# A helical minibinder against a NIPSNAP protein

The binder covered a mostly polar patch on a NIPSNAP protein from the Bacteroidota/Chlorobiota group: a helical stretch bearing a histidine, two alanines and several charged side chains, with a short loop and its flanking residues alongside. All structures and outcomes here were computed, with each verdict resting on a predicted interface and none on an experiment.

Target sequence: MKKFAYSFPILKDKVEKWLNFAKEVNTTRKHEFTAMHARIGVTKESWYLQETTKGYDVVVYTEAKDENFMLNFKNDDSNFSKWFRNEVAQLQDINLNTRTKMPKLVLDWEE

Starting binder, 84 residues: SAQERELVKKIIEVIRRLQEVKGSPLYKELDNREEALARLANEIDAKLADPGSDPGEIRRLVAEHERRFDQLMAALDAAKAALQ

Co-folded model of the target and the binder:
Amino acid sequence: MKKFAYSFPILKDKVEKWLNFAKEVNTTRKHEFTAMHARIGVTKESWYLQETTKGYDVVVYTEAKDENFMLNFKNDDSNFSKWFRNEVAQLQDINLNTRTKMPKLVLDWEE
Amino acid sequence: SAQERELVKKIIEVIRRLQEVKGSPLYKELDNREEALARLANEIDAKLADPGSDPGEIRRLVAEHERRFDQLMAALDAAKAALQ
Repeated sequence: MKKFAYSFPILKDKVEKWLNFAKEVNTTRKHEFTAMHARIGVTKESWYLQETTKGYDVVVYTEAKDENFMLNFKNDDSNFSKWFRNEVAQLQDINLNTRTKMPKLVLDWEE
Repeated sequence: SAQERELVKKIIEVIRRLQEVKGSPLYKELDNREEALARLANEIDAKLADPGSDPGEIRRLVAEHERRFDQLMAALDAAKAALQ
């Protein structure tokens, strides 16, 4: 498994809606969220809310089979994934129509 | 809980087999059935988390999930065999 970390700003005044969205996918839609991750090759994912001087960012840690997980996410045509991407597009400053360059892993310490 | 972990394992298994049959004319139907199964699993989780839930209702939903899972797995196996 490969490790990835990335972040996006949460859109102005959307942080409470974003928190509700995170709760929804982790509770009432959890198994659909699990299925989406399995389809795109993701085995672990954590979302962190980071306060900044300009607002809030989501910081994501993902473990996936390979770097194609983001392309697979953008191309997954399940009903849940279409809904999920629509929610993300309304809450986060991300362009789902362009390729996203992933941050480079530069230190990977383990005990 | 053990029940919640079992539901997760089953969804992952279904998805793995769905990826093997993307070329099937039945793929969309099978994918829709997976989504319905995932929604049923969400309902079971919600009732497990609610202390006011009727244990008999939970047992009924779990049994229904098992039946649908078994039927879907058989349909996925048949669809895979037809592609070969």

In the starting model, binder helix 1 laid Leu7, Val8, Ile11, Ile12 and Ile15 along the target from His31 to Arg39. From helix 2, Ala38, Ala41, Asn42 and Asp45 gathered around target His31, while Glu34 paired with target Arg39 and Glu35 reached target Asn79. Each candidate was made from the reference, the best design up to that point, and compared with it.

## Helix 2 around target His31

The first candidate, Asn42→Tyr, ranked far worse than the starting design. Binder Asn42 had hydrogen-bonded to the backbone of target Thr28, Lys30 and His31 and to the side chain of Glu32. With tyrosine, the binder could not be placed reliably. A small amide can both donate and accept hydrogen bonds close to a backbone, an arrangement that a bulky ring probably could not reproduce.

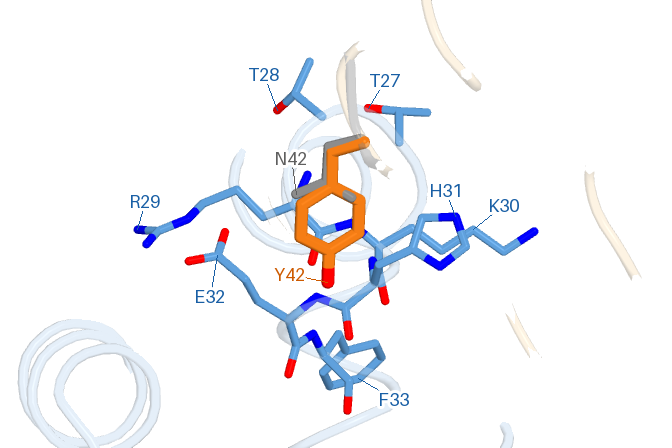
Asn42→Tyr laid onto the earlier pose, with the old side chain in gray, the new one in orange and target Thr27 through Phe33 in blue. In every panel, a dashed line is a polar contact in that particular model; the text follows the consensus of the predictions, so the two can differ.

Asp45→Leu was predicted to destabilize the complex severely. The aspartate, one turn beyond binder Asn42, had made a hydrogen bond to target His31, and no dependable pose emerged without it. Leucine is similarly branched but has no polar atoms in its side chain, so the loss of that bond was a plausible cause.

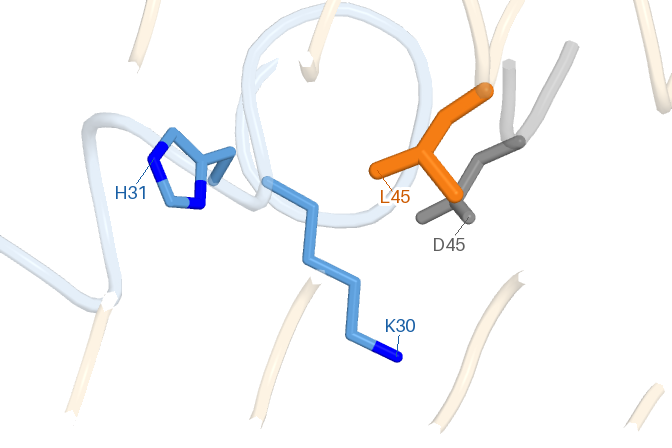
Asp45→Leu beside target Lys30 and His31.

With Asn42→Gln, predicted binding was weaker. The amide that had bonded to the backbone around target Lys30 was retained, but on a side chain one methylene longer, and the binder's placement became uncertain. This suggested that reach mattered here as well as the functional group.

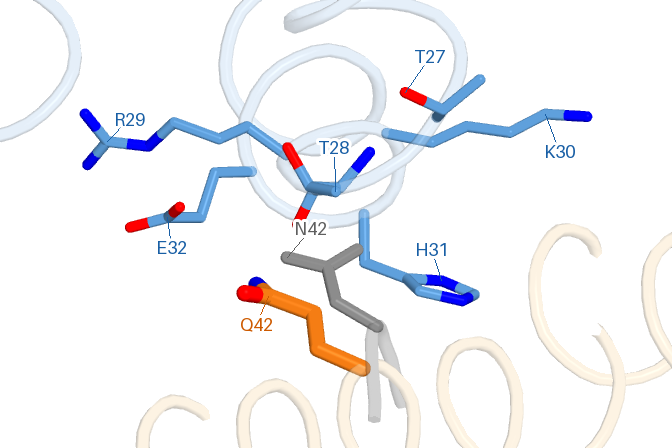
Asn42→Gln with target residues Thr27 through Glu32.

Ile11→Gln + Asn42→Asp gave a much poorer predicted binder. Binder Ile11 had rested on target Ala35, and Asn42 had bonded to target Glu32 and the nearby backbone; the candidate had no trustworthy pose to compare. Aspartate lacks the amide's hydrogen-bond donor and could repel that glutamate, although the effects of the two mutations could not be separated.

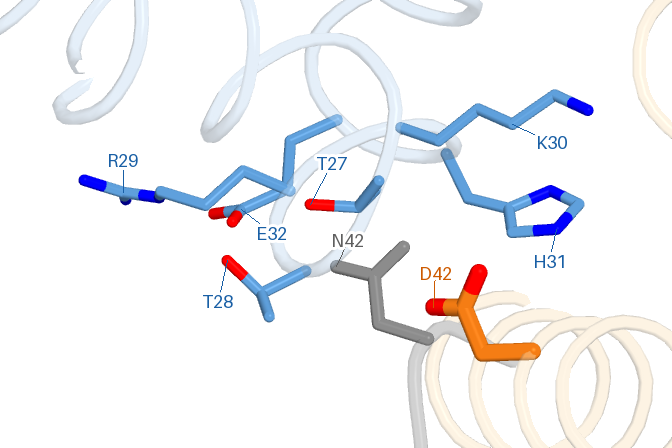
Asn42→Asp, one mutation of the pair, near target Thr27 through Glu32.

## Helix 1 along the target helix

Computed binding went down with Ile15→Gln, and the starting design remained the reference. The isoleucine had lain against target Ala35, Ala38 and Arg39, whereas the glutamine candidate found no well-defined position. In this background, the binder may have depended on that nonpolar contact to stay seated.

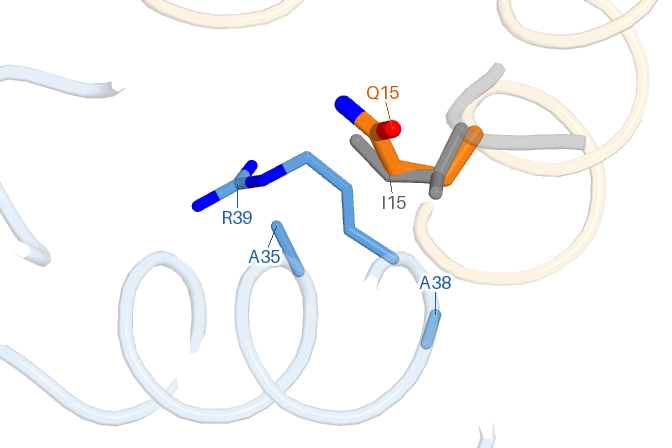
Ile15→Gln facing target Ala35, Ala38 and Arg39.

Ile11→Thr was predicted to stabilize the complex greatly and became the reference. Where isoleucine had touched only target Ala35, threonine fitted against His31, Thr34 and Ala35 and hydrogen-bonded to His31. Threonine keeps a β-branched shape while adding a hydroxyl, which likely suited a spot between an alanine and a histidine. Elsewhere, binder Asp45 gained a salt bridge to target Lys30, while binder Glu34 lost its bridge to target Arg39 and binder Glu35 its hydrogen bonds to target Asn79.

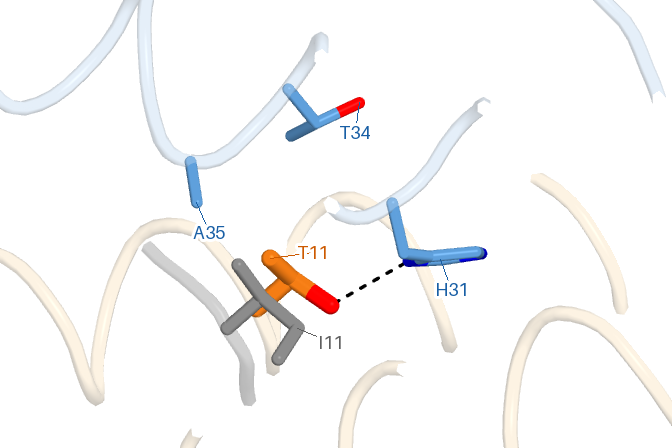
Ile11→Thr among target His31, Thr34 and Ala35.

Gln19→Asn ranked worse than this new reference. The glutamine had hydrogen-bonded to the backbone of target Arg39, but asparagine, apparently too short, only grazed target Ala38 and Arg39. Binder Asp31 and Glu34 gained salt bridges to that arginine, yet the bridge from binder Asp45 to target Lys30 disappeared, as did the packing of binder Thr11 against target His31.

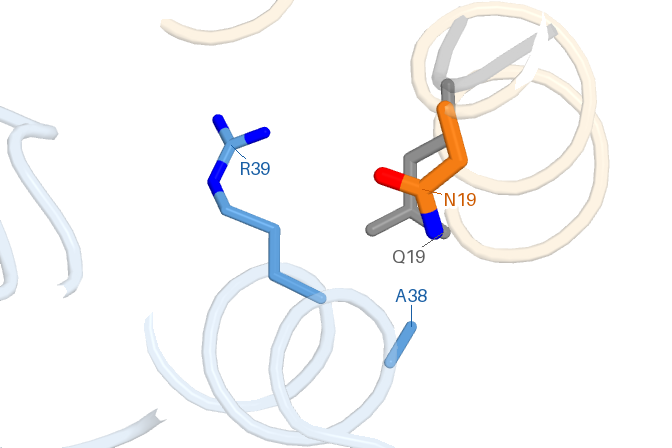
Gln19→Asn next to target Ala38 and Arg39.

Ile15→Gln, now made alongside Thr11, gave stronger predicted binding and was carried forward. Glutamine lay against the same target residues as isoleucine, Ala35, Ala38 and Arg39, so the contacts did not explain the gain. The same mutation had ranked worse in the starting design, which showed that its effect depended on the residue one turn away at binder position 11.

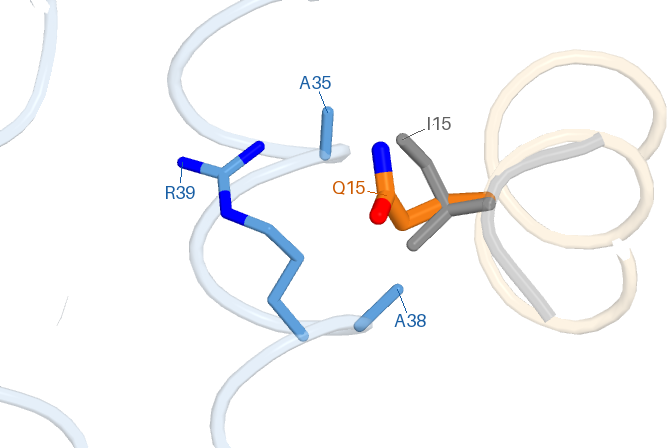
Ile15→Gln in the Thr11 background, with target Ala35, Ala38 and Arg39.

The Val8→Thr candidate was a poorer predicted binder. Both side chains only brushed target Lys30, His31 and Thr34, and no change in contacts accounted for the drop.

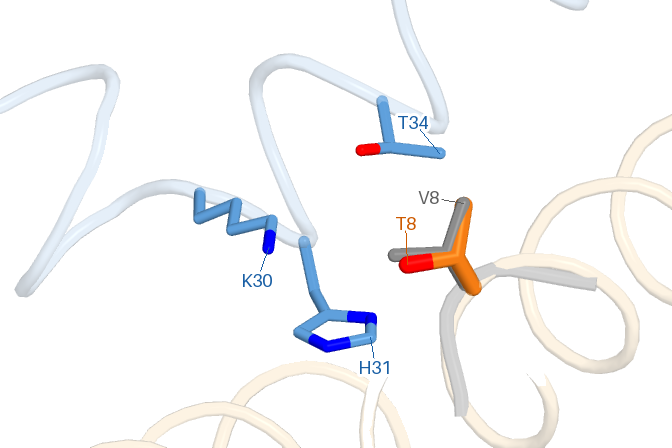
Val8→Thr near target Lys30, His31 and Thr34.

Gln15→Leu + Asn42→Glu sent computed binding sharply down. The binder adopted a different pose, with Leu15 against target Leu19 and Lys23 and with Glu42 skimming target Asp13, Glu16 and Lys17. The backbone hydrogen bonds of binder Asn42 were gone. Earlier results at that position made the longer, charged glutamate the likelier cause, but the leucine was not tested alone.

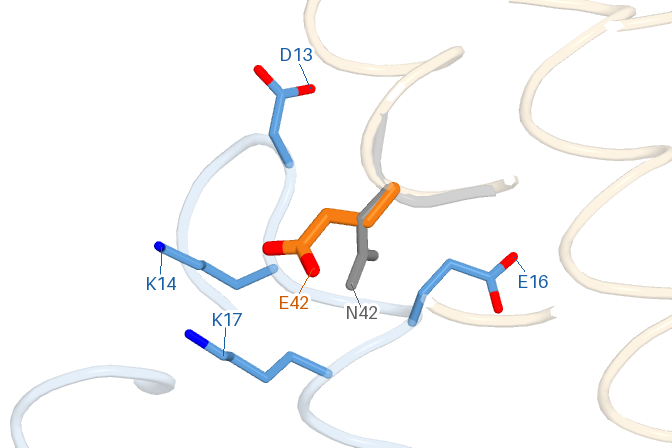
Asn42→Glu with the old binder laid onto the new pose, near target Asp13, Lys14, Glu16 and Lys17.

Gln15→Gly ranked better and became the reference. Having no side chain, glycine gave up most of the contact with target Ala35, Ala38 and Arg39. In exchange, binder Val8 met target His31, binder Leu18 met target Arg39, and binder Lys28 hydrogen-bonded to the backbone of target Asp77. Glycine usually costs helix stability, but here the freed space may have let other residues settle against the target.

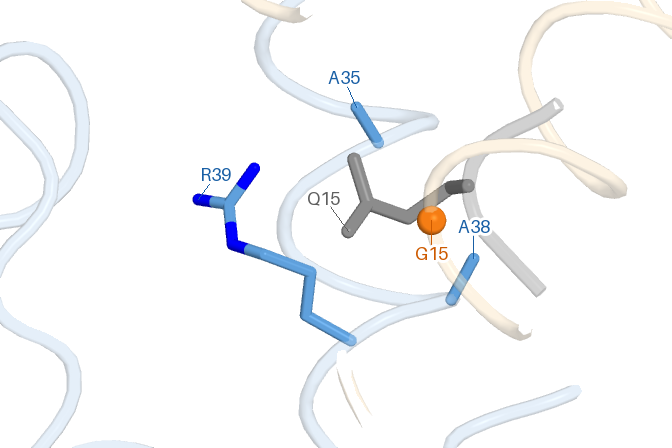
Gln15→Gly opposite target Ala35, Ala38 and Arg39.

## The His31 site and the rim of the interface

Predicted binding was much weaker with Leu7→Phe. The leucine had hardly reached target His31, while the phenyl ring pressed against it. Binder Thr11 lost both its hydrogen bond and its packing with that histidine, and binder Val8 lost its contact too. The ring seemed to displace more useful partners, and a new salt bridge from binder Glu4 to target Lys30 did not compensate.

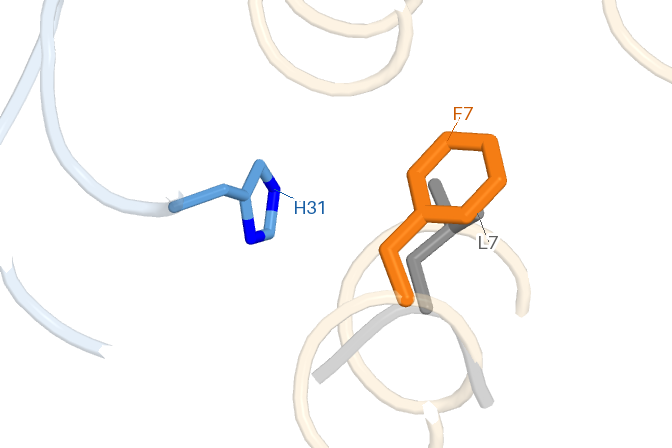
Leu7→Phe beside target His31.

Arg16→Met was predicted to destabilize the complex. The arginine had made glancing contact with target Ala38 and Thr43, and methionine kept only the former. Binder Val8 slipped off target His31 as binder Asn42 gained contact with target Thr28, small shifts that left the cause unclear.

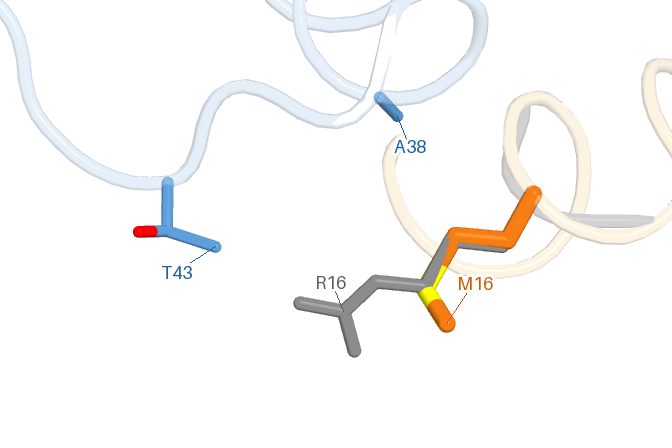
Arg16→Met near target Ala38 and Thr43.

The pair Thr11→Gln + Asn42→Asp ranked far worse. Binder Gln11 still lay against target Thr34 and Ala35 but no longer engaged His31. Binder Asp42 bonded to the backbone of target Lys30, His31 and Glu32, losing the bond to Thr28 and bringing its negative charge close to Glu32. Contacts with target Asp77 and Ser78 also vanished. Charge repulsion and the missing histidine bond could each have contributed.

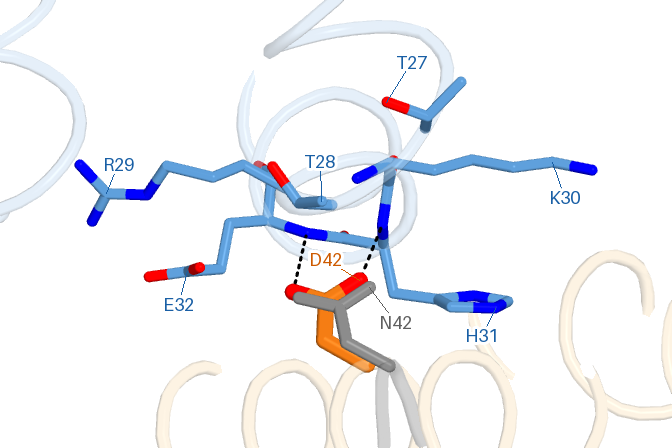
Asn42→Asp, made together with Thr11→Gln, beside target Thr27 through Glu32.

Tyr27→Lys lowered computed binding. The tyrosine, early in helix 2, had lightly touched target Arg39 and Asp76, whereas lysine held no lasting contact. Binder Asp31 also came away from target Ser78, and binder Arg39 from target Glu32. The aromatic ring may have helped position this end of the helix beside the target loop.

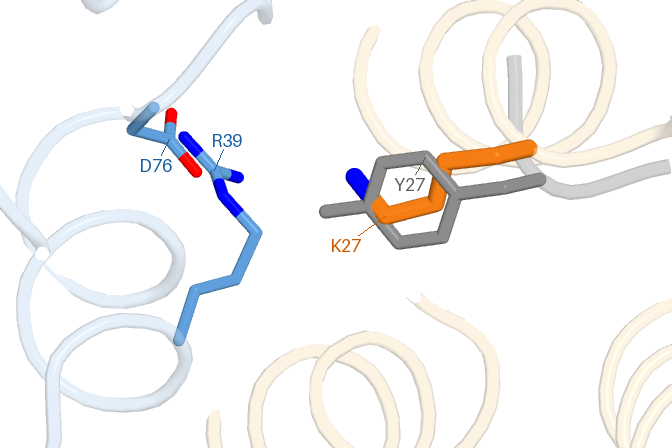
Tyr27→Lys with target Arg39 and Asp76.

## The target face from His31 to Arg39

Leu18→Gln + Ala38→Phe produced a better predicted binder, and both mutations were kept. Binder Gln18 preserved the packing against target Arg39 and added a hydrogen bond to it. Binder Phe38 covered target His31 and Glu32, as alanine had, and extended to Ala35. Binder Ile12 shifted from target Thr34 to Ala38, and near the loop, binder Lys22 and Tyr27 engaged target Asn75 and Asp77 as binder Lys28 let go. The amide, the larger nonpolar surface or both could have supplied the gain.

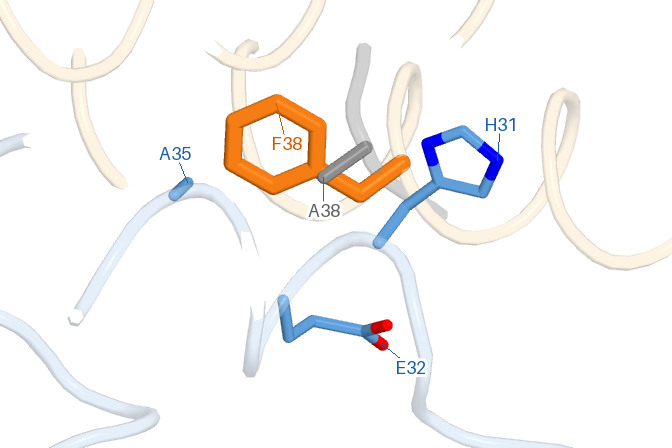
Binder Ala38→Phe against target His31, Glu32 and Ala35.

With Thr11→Tyr + Phe38→Lys, predicted binding became far weaker. Both original residues had contacted target His31 and Ala35, and the candidate could not be positioned with any certainty. Tyrosine was probably too large for the space threonine occupied, and lysine put a flexible, charged chain in place of a ring. Either might have been enough.

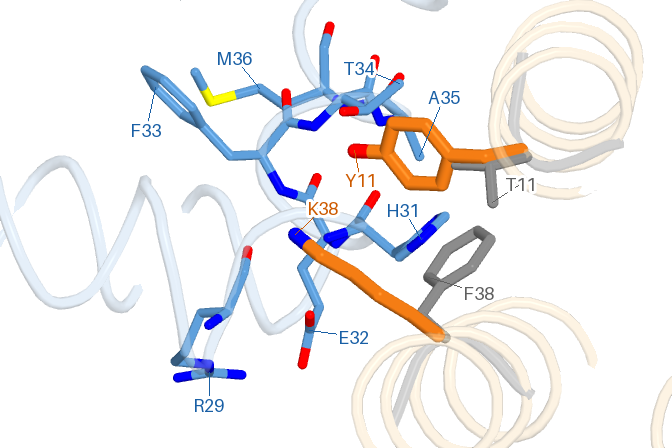
Thr11→Tyr + Phe38→Lys laid onto the earlier pose, with target Arg29 and His31 through Met36.

Leu7→Tyr left computed binding about level and was not adopted. Like leucine, tyrosine stayed at the fringe of target His31, though binder Lys22 lost its bond to the backbone of target Asn75. Unlike phenylalanine in the earlier background, this ring left the contacts of binder Thr11 intact, which may be why it was tolerated.

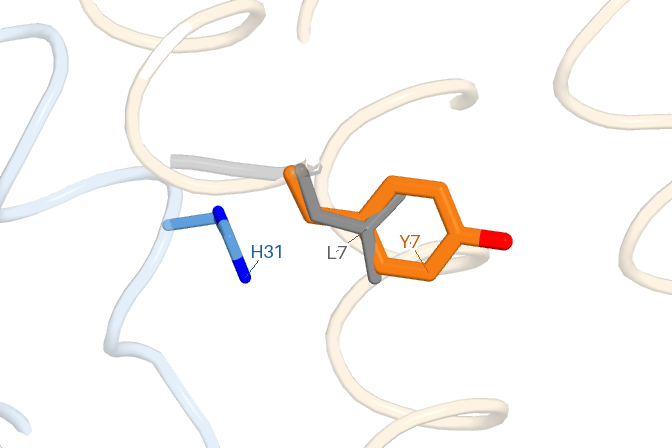
Leu7→Tyr near target His31.

Val8→Thr ranked about the same as the reference, which stayed in place. Either side chain made only faint contact with target His31 and Thr34, and binder Ile12 regained its packing against that threonine. The added hydroxyl found no bonding partner on the target in either background tested.

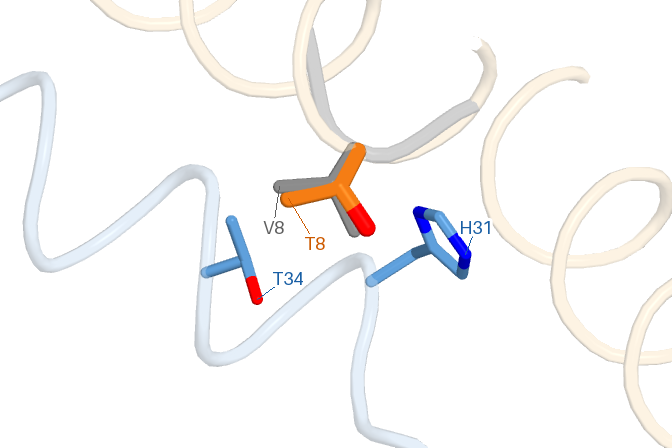
Val8→Thr alongside target His31 and Thr34.

## The interface as a whole

The best design carried Ile11→Thr + Ile15→Gly + Leu18→Gln + Ala38→Phe. It ranked far better than the start, and its interface was predicted with confidence.

Final binder: SAQERELVKKTIEVGRRQQEVKGSPLYKELDNREEALFRLANEIDAKLADPGSDPGEIRRLVAEHERRFDQLMAALDAAKAALQ

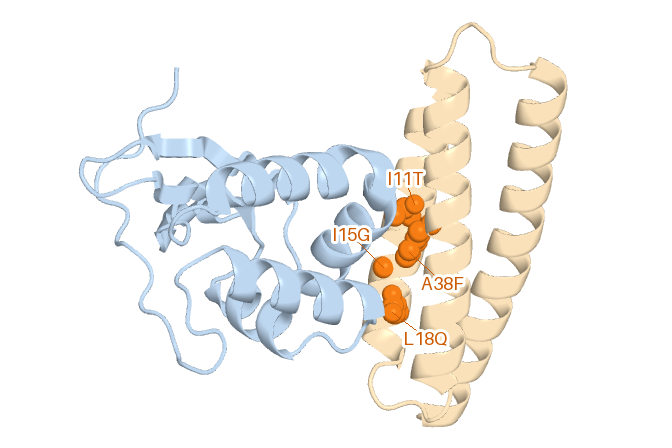
The final complex, with the target in pale blue, the binder in pale orange and the side chains that differ from the start as orange spheres.

The predictions favored a binder that surrounded target His31 with short polar side chains: Thr11 and Asp45 to bond with the histidine, and Asn42 to bond with the neighboring backbone and target Glu32. Asp45 also paired with target Lys30. Binder Phe38 and Ala41 supplied nonpolar cover, and Gln18 and Gln19 supplied long amide side chains at target Arg39, although Phe38 and Gln18 were supported only as a pair. Once Thr11 was present, glycine was the preferred residue among those tried at binder position 15. Binder Lys22, Tyr27, Asp31 and Asn32 extended the interface across target Asn75 to Asn79.

The predictions disfavored every candidate that replaced binder Asn42, even with a close chemical relative. They also argued against leucine at binder position 45, a shorter amide at 19, methionine at 16, lysine at 27, and added bulk that separated Thr11 from target His31. Hydrophobic additions were no general remedy: on this surface, the better predicted binders kept the hydrogen bonds around the histidine and built their packing around them.